# Mutating a nanobody against 6-carboxy-5,6,7,8-tetrahydropterin synthase

The target was 6-carboxy-5,6,7,8-tetrahydropterin synthase from Actinomycetes.

Target sequence: MLTITKEFHFSSSHVLDRLPEGHPCARMHGHNYVVVLELSAPRAELNHAGFVRDYRELDVFKKWLDDTLDHRHLNEVMDGVSPSAENLAVWIHDLWREQLPELTAVRVSETPKTWVVYRPAPLRGPAG

Starting nanobody, numbered sequentially along the chain rather than by an antibody scheme: EVQLVESGGGLVQAGGSLRLSCVASGIITNGVLYAWYRQPPGNERDWVATIYGGATVYADSVKGRFTVSRDNAKNTLYLQMNSLEPEDTATYYCWDYYRDIWGQGTLVTVSS

In silico complex, binder last:
């Protein structure tokens, strides 16, 4: 199993609504997020150039981040899902699993020293 | 027992537009992931688009031409298809990701 990674950055705000009013974390916060995508394939499934996937093919993900999340309020974008780093990692994975079938993990950081890693078990594909 | 029912398919000329609907017997909410797939004649089912919360992701072949939306009050998902091409001819299905439930499909035929 071979794994490639690519790192992306965006800045956005959120509020954690389930905290009491007046709590410091109940106010709007801005973060500089780092997202790492992990894409994996067995050696037998590498493309004809020997790649899991060409890194330039992930530019669609960068454009999506820039258009959807960067300089946005996550509570509005993730409407119906609380905008914790944990939920953001799962949310990104579930949104992108079909466009990136090699996607095996999403990592999210809100601060330089802390990371969330979402590594789902292999899921059922669509019934065919 | 949750069911998804697609409608709005039909025959349309290239360059035309159609809007597909997918009505759910359960509640459609922003916190649930839904997707559209299509199966061209004699081919496998291909992913078209996904909606989750306020965000959407599209297959490269439909990006800029197709738009997914939902109306929670009507328990309905929509796929707006513009600038249709003969290659868009397929049976279109909606899918509830977490329940793993498919609709019966609605046929779209795009003539040249």
């Amino acid at each position: 199993m071979l794994t490639i990674t690519k790192e992306f950055h965006f800045s956005s705000s959120h509020v954690l609504d389930r905290l009491p009013e007046g709590h410091p974390c109940a106010r709007m916060h801005g973060h500089n997020y780092v997202v790492v995508l992990e894409l994996s394939a067995p050696r037998a499934e590498l493309n004809h150039a020997g790649f899991v996937r060409d890194y330039r093919e992930l530019d669609v993900f960068k454009k999506w981040l820039d258009d959807t999340l960067d300089h946005r309020h996550l509570n509005e974008v993730m409407d119906g899902v609380s905008p914790s780093a944990e939920n953001l990692a799962v949310w990104i994975h579930d949104l992108w699993r079909e466009q990136l079938p090699e996607l095996t993990a999403v990592r999210v950081s809100e601060t330089p020293k802390t990371w969330v890693v979402y590594r789902p078990a292999p899921l059922r594909g669509p019934a065919g | 027992e949750v069911q998804l029912v697609e409608s709005g398919g039909g025959l349309v000329q290239a360059g035309g537009s159609l809007r597909l609907s997918c009505v759910a017997s359960g509640i459609i909410t922003n916190g649930v992931l839904y997707a559209w797939y299509r199966q061209p004649p004699g081919n496998e089912r291909d992913w078209v688009a996904t909606i989750y919360g306020g965000a959407t992701v599209y297959a490269d072949s439909v990006k800029g031409r197709f738009t997914v939306s939902r109306d929670n009050a009507k328990n309905t998902l929509y796929l707006q298809m513009n600038s249709l091409e003969p290659e868009d001819t397929a049976t279109y299905y909606c899918w509830d990701y977490y329940r793993d439930i498919w609709g019966q499909g609605t046929l779209v035929t795009v003539s040249s």

All structures and binding effects described here were computed, and only experiments could confirm them.

## Design 1: V57K

The starting nanobody served as the first baseline. Its Val57, in CDR2, rested against the target's Trp64, Leu95 and Trp96. With lysine there, predicted affinity decreased sharply. No reliable binding pose emerged, plausibly because burying a charge among these hydrophobic side chains is costly.

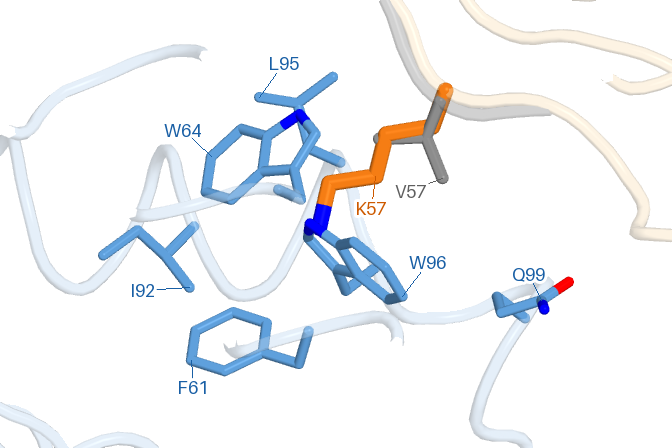
V57K laid onto the baseline pose, with the old side chain gray, the new one orange, and target residues including Trp64, Leu95 and Trp96 blue. Dashes in these pictures mark polar contacts in a single prediction; a bond that most other predictions lack is treated as absent in the text.

## Design 2: A55V

Valine replaced Ala55, a CDR2 residue touching the target's Trp91. The mutation was predicted to be very damaging. The nanobody could no longer be placed with confidence, suggesting too little room for two extra methyl groups.

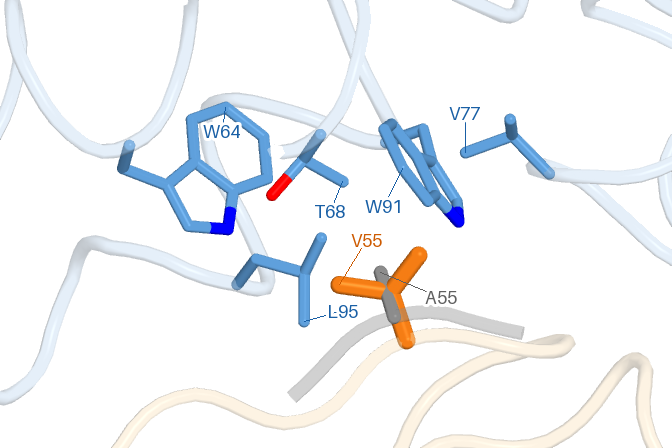
A55V among target residues Trp64, Thr68, Val77, Trp91 and Leu95.

## Design 3: Y52L

Tyr52 in CDR2 lay against the target's Val81, Trp91, Asp94 and Leu95. Changing it to leucine increased predicted affinity, and this design became the baseline. Leu52 kept only the contacts with Trp91 and Leu95. A compact aliphatic group may fit that hydrophobic surface better than a long ring with a polar tip, even though it reaches fewer neighbors.

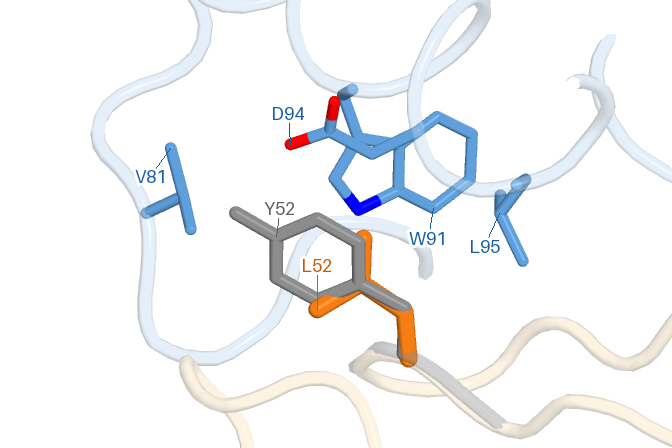
Y52L beside target residues Val81, Trp91, Asp94 and Leu95.

## Design 4: A55G

This mutation removed the methyl group of Ala55, which now met both Trp91 and Leu95 of the target. It came out far behind in the prediction. Gly55 only grazed those residues and Val77, while in CDR3, Tyr97 lost its contact with the target's Arg97 and Tyr98 its hydrogen bond to the target's Asp94. The methyl group may help seat the whole nanobody.

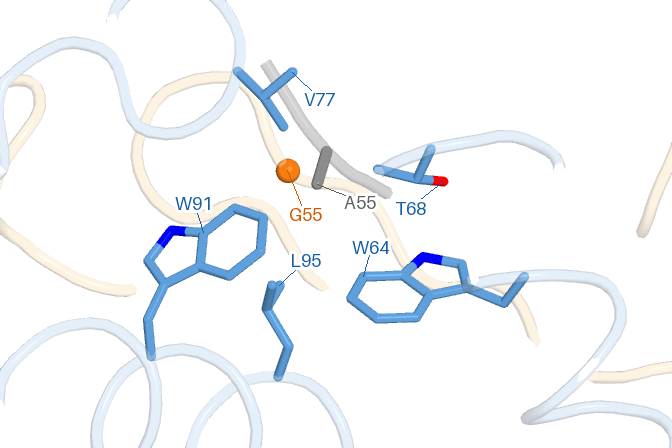
A55G with target residues Val77, Trp91 and Leu95 among its neighbors.

## Design 5: V57G

Glycine took away the side chain that Val57 set against the target's Trp64, Leu95 and Trp96. This was predicted to destabilize the complex severely. There was no dependable pose to inspect, but lost hydrophobic packing and a looser backbone were both likely costs.

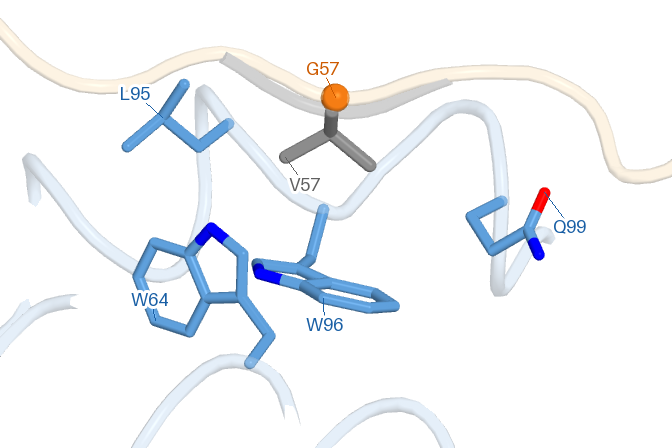
V57G laid onto the baseline pose near target residues Trp64, Leu95 and Trp96.

## Design 6: Y58W

Tyr58 of CDR2, which only brushed the target's Gln99, became tryptophan. The mutation was predicted to be tolerated, with essentially no change, and was not carried forward. Trp58 stayed just as peripheral, which probably explains the indifference. The nanobody's Thr50 gained a contact with the target's Leu95, without evident benefit.

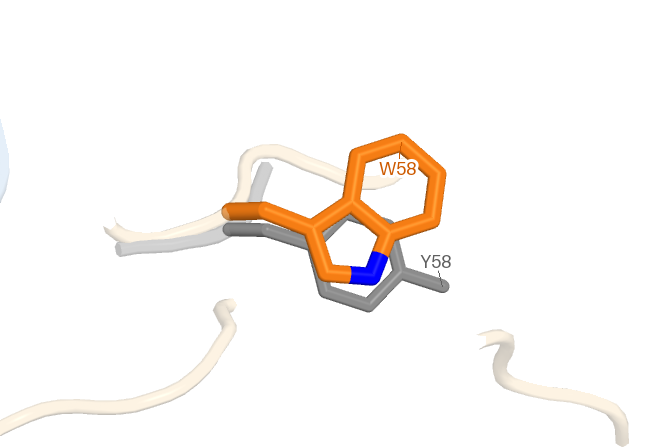
Y58W, with no target residue close enough to be drawn.

## Design 7: Y97W

In CDR3, tryptophan replaced Tyr97, which leaned on the target's Arg97. Predicted affinity fell steeply. The binding pose became uncertain, so the cause is unclear, though the larger ring may not have fitted where tyrosine did.

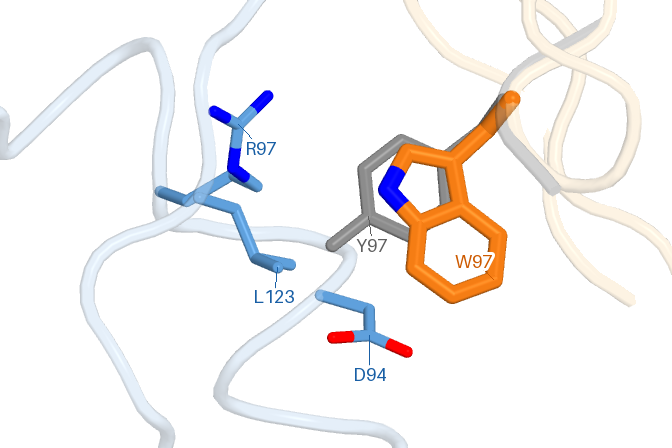
Y97W laid onto the baseline pose beside target residues Asp94, Arg97 and Leu123.

## Design 8: G53M

Gly53 in CDR2 made only glancing contact with the target's Val77 and Asp79. Methionine at this position came out well behind in the prediction, with no trustworthy pose. The loop may need a backbone shape that favors glycine, or may lack space for a side chain.

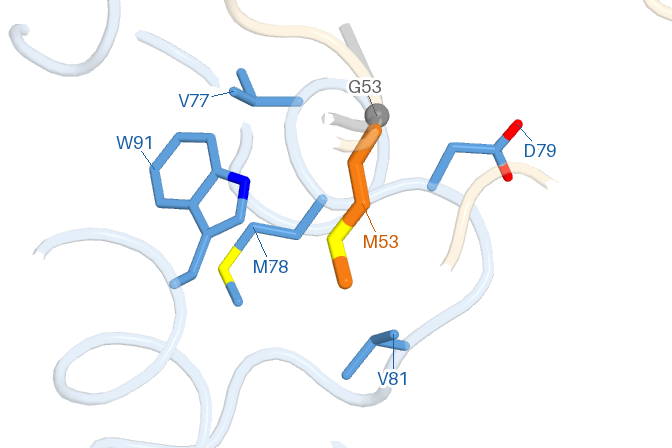
G53M near target residues Val77, Met78, Asp79, Val81 and Trp91.

## Design 9: A55N

Asparagine put a polar amide where Ala55 touched the target's Trp91 and Leu95. A large decrease in predicted affinity followed. No convincing complex was modelled, possibly because the amide was both too bulky and too polar for the site.

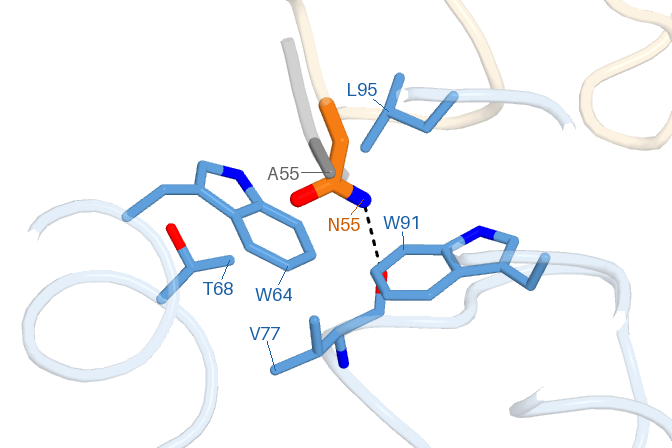
A55N among target residues Trp64, Thr68, Val77, Trp91 and Leu95.

## Design 10: V57W

Val57, nestled against the target's Trp64, Leu95 and Trp96, was exchanged for tryptophan. The prediction was strongly unfavorable and gave no reliable pose. Hydrophobicity alone was apparently insufficient, as an indole ring probably overfilled a space suited to valine.

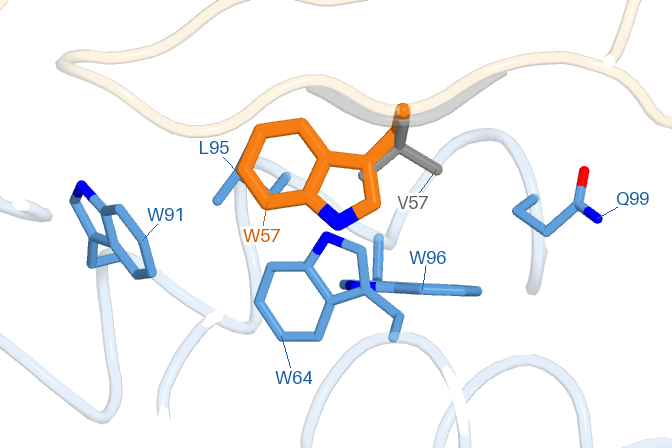
V57W laid onto the baseline pose near target residues Trp64, Trp91, Leu95 and Trp96.

## Design 11: N30K

Asn30 in CDR1 touched the target's Asp79 and formed a hydrogen bond with it. Lysine was predicted to stabilize the complex, so N30K joined Y52L in the baseline. Lys30 still lay against Asp79 but now formed a salt bridge. Pairing that carboxylate with a positive charge likely offered more than a neutral amide could.

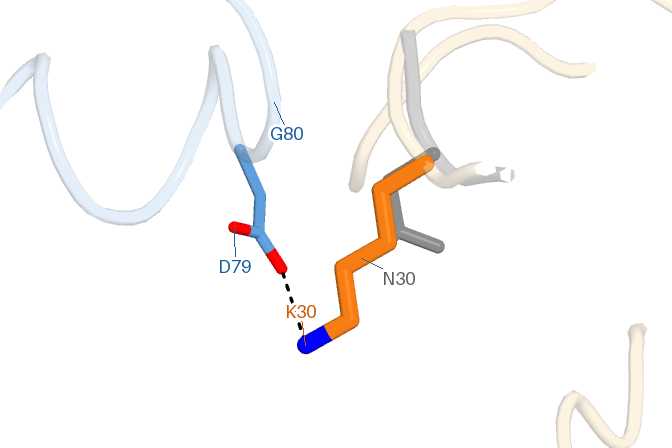
N30K beside target residues Asp79 and Gly80.

## Design 12: A55G

Glycine was tried again, now on the baseline containing Lys30, where Ala55 still met the target's Trp91 and Leu95. It was predicted to be highly damaging, and this time the pose was unresolved. The salt bridge apparently could not compensate for the missing methyl group.

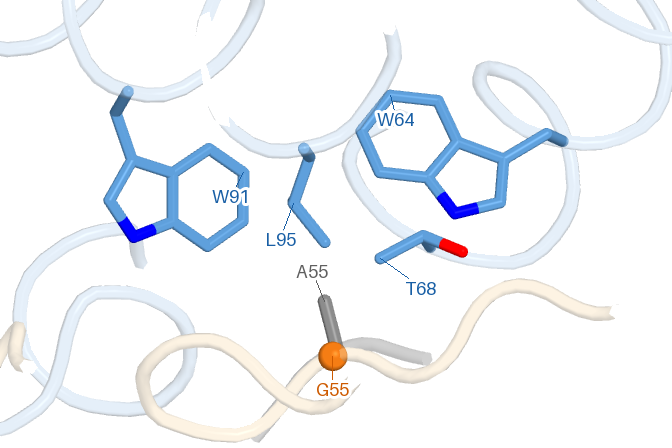
A55G laid onto the baseline pose near target residues Trp64, Thr68, Trp91 and Leu95.

## Design 13: T56F

Thr56 in CDR2 used its backbone to hydrogen-bond with the target's Trp64. Substituting phenylalanine greatly decreased predicted affinity and left the pose in doubt. The contacts do not explain this, since phenylalanine has the same backbone groups, but threonine may help hold them in position.

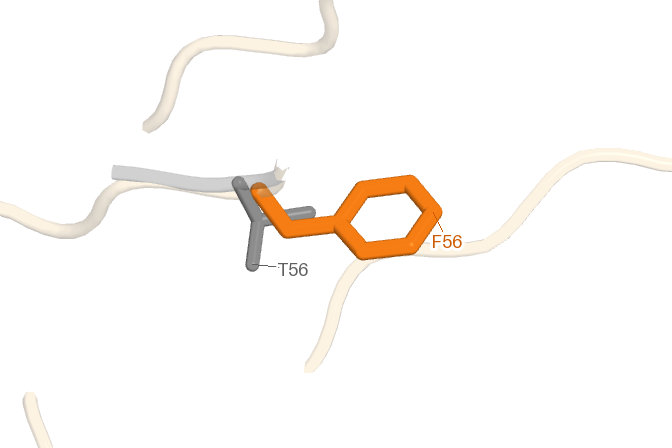
T56F laid onto the baseline pose, with no target residue close enough to be drawn.

## Design 14: G31L

Leucine replaced Gly31, a CDR1 residue skimming the target's Asp79, Gly80 and Val81. The design came out behind in the prediction. Leu31 found no consistent contact with the target, so it may have disturbed the loop while offering nothing in return.

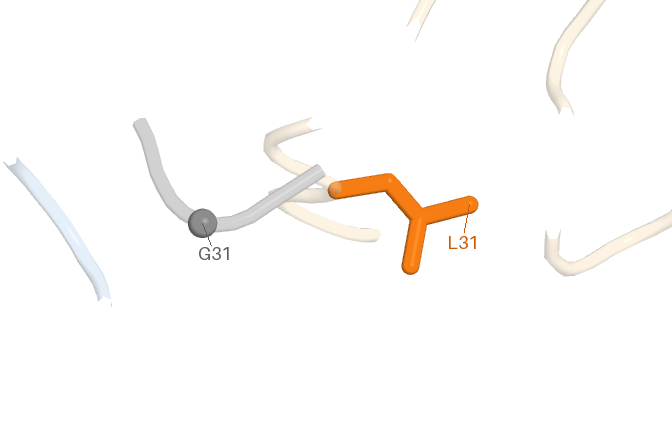
G31L with the baseline nanobody laid onto the new pose and no target residue close enough to be drawn.

## Design 15: K30Y

Lys30, the salt-bridge partner of the target's Asp79, became tyrosine. This was predicted to destabilize the complex greatly. Tyr30 rested on the target's Gly80 instead, while the nanobody's Tyr97 and Trp102 lost their respective contacts with the target's Asp94 and Pro126. Losing the Asp79 interaction, which both asparagine and lysine had provided, was the likely cause.

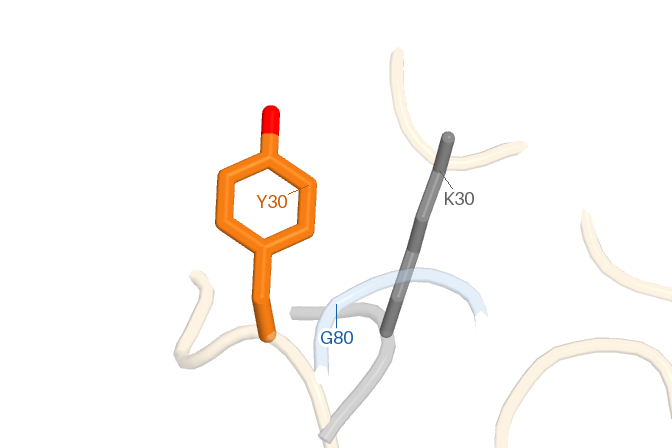
K30Y beside target residue Gly80, with the baseline nanobody laid onto the new pose.

## Design 16: A55S

Serine added a hydroxyl to Ala55, next to the target's Trp91 and Leu95. Predicted affinity dropped sharply, and no dependable pose was found. Taken with glycine, valine and asparagine, this suggested a site that needs a side chain but accepts only a very small, nonpolar one.

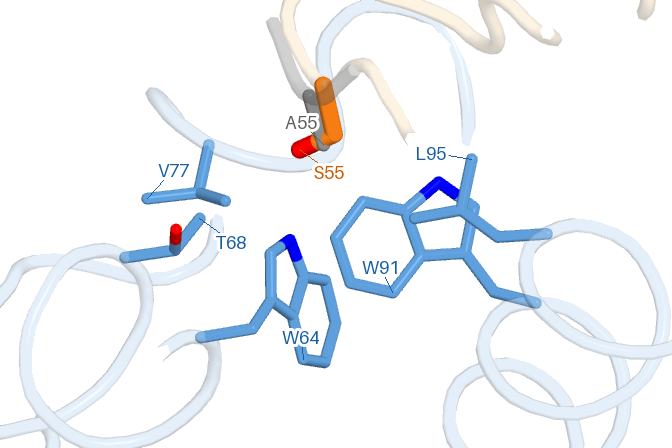
A55S among target residues Trp64, Thr68, Val77, Trp91 and Leu95.

## Design 17: G54R

Gly54 in CDR2 shared a backbone-to-backbone hydrogen bond with the target's Val77. Arginine was predicted to be advantageous and entered the baseline. Arg54 preserved that bond, packed against Val77 and added a hydrogen bond to the backbone of the target's Glu76. These gains seemingly outweighed the loss of contact between the nanobody's Trp102 and the target's Pro126.

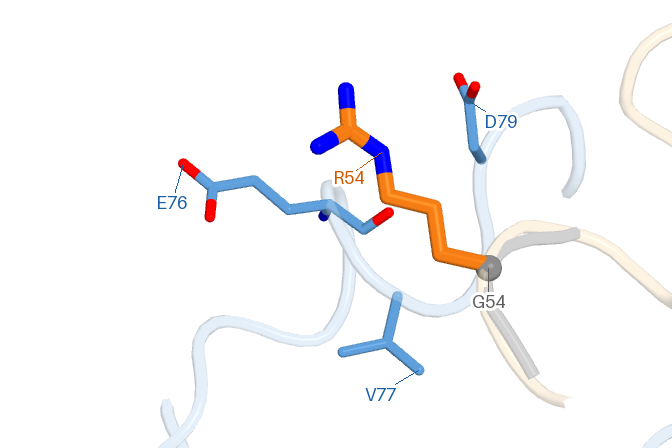
G54R beside target residues Glu76, Val77 and Asp79.

## Design 18: T56F

With Arg54 in place, phenylalanine again replaced Thr56, whose backbone still bonded to the target's Trp64. The design finished far behind in the prediction and could not be positioned reliably. Whatever disfavored phenylalanine had evidently survived the nearby mutation.

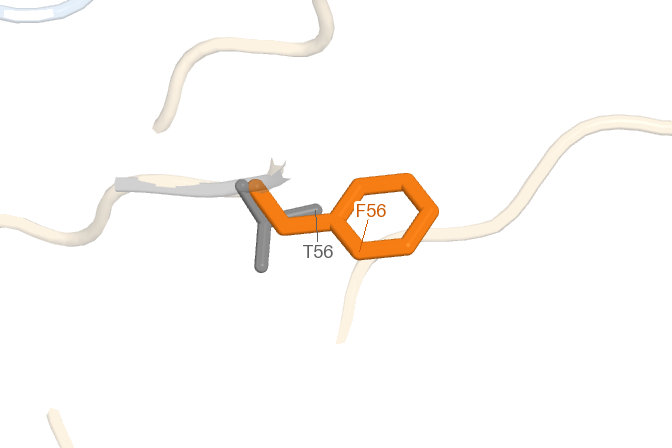
T56F laid onto the updated baseline pose, with no target residue close enough to be drawn.

## Design 19: V57P

Proline replaced Val57 at its contact with the target's Trp64, Leu95 and Trp96. The mutation was predicted to be severely damaging, with no credible pose. Proline's ring may have failed to reproduce valine's packing and distorted the neighboring backbone at Thr56.

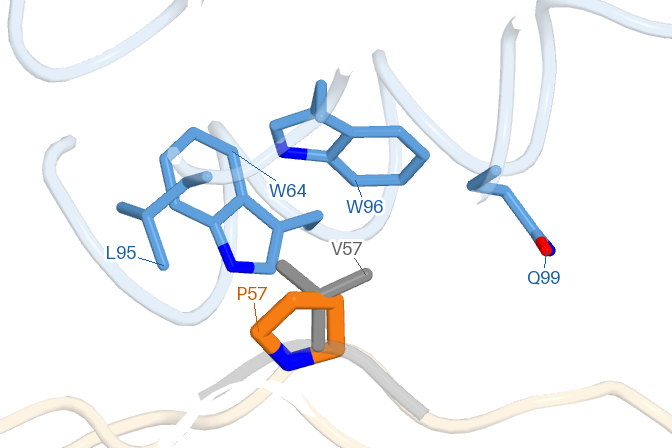
V57P laid onto the baseline pose near target residues Trp64, Leu95 and Trp96.

## The final design: N30K, Y52L and G54R

Design 17 was the best overall. It came out far ahead of the starting nanobody in the prediction, with a confidently modelled interface.

Final sequence: EVQLVESGGGLVQAGGSLRLSCVASGIITKGVLYAWYRQPPGNERDWVATILGRATVYADSVKGRFTVSRDNAKNTLYLQMNSLEPEDTATYYCWDYYRDIWGQGTLVTVSS

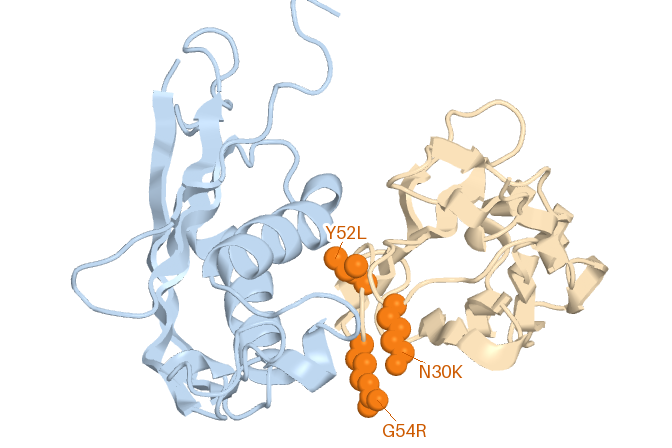
The final complex, with the target pale blue, the nanobody pale orange, and the side chains from N30K, Y52L and G54R as orange spheres.

## What this target wants from a binder

The predictions favored compact, nonpolar CDR2 side chains against the target's helical patch of Trp64, Trp91, Leu95 and Trp96: leucine at 52, alanine at 55 and valine at 57. Every replacement tried at 55 or 57 sharply decreased predicted affinity.

Around that patch, the predictions favored long, basic side chains with specific partners. Lys30 paired with the target's Asp79, and Arg54 reached the target's Val77 and the backbone of Glu76. They also favored keeping Tyr97 against the target's Asp94 and Arg97, and Thr56 with its backbone bond to the target's Trp64. The nanobody's Tyr37, Asp60 and Tyr98 formed modelled hydrogen bonds to the target's Glu98, Gln99 and Asp94, respectively, although no mutation tested their importance.

The predictions argued against adding bulk or polarity at 55 and 57, trimming either to glycine, or putting proline at 57. They also disfavored tyrosine at 30, phenylalanine at 56, tryptophan at 97, and large hydrophobic side chains in place of Gly31 or Gly53.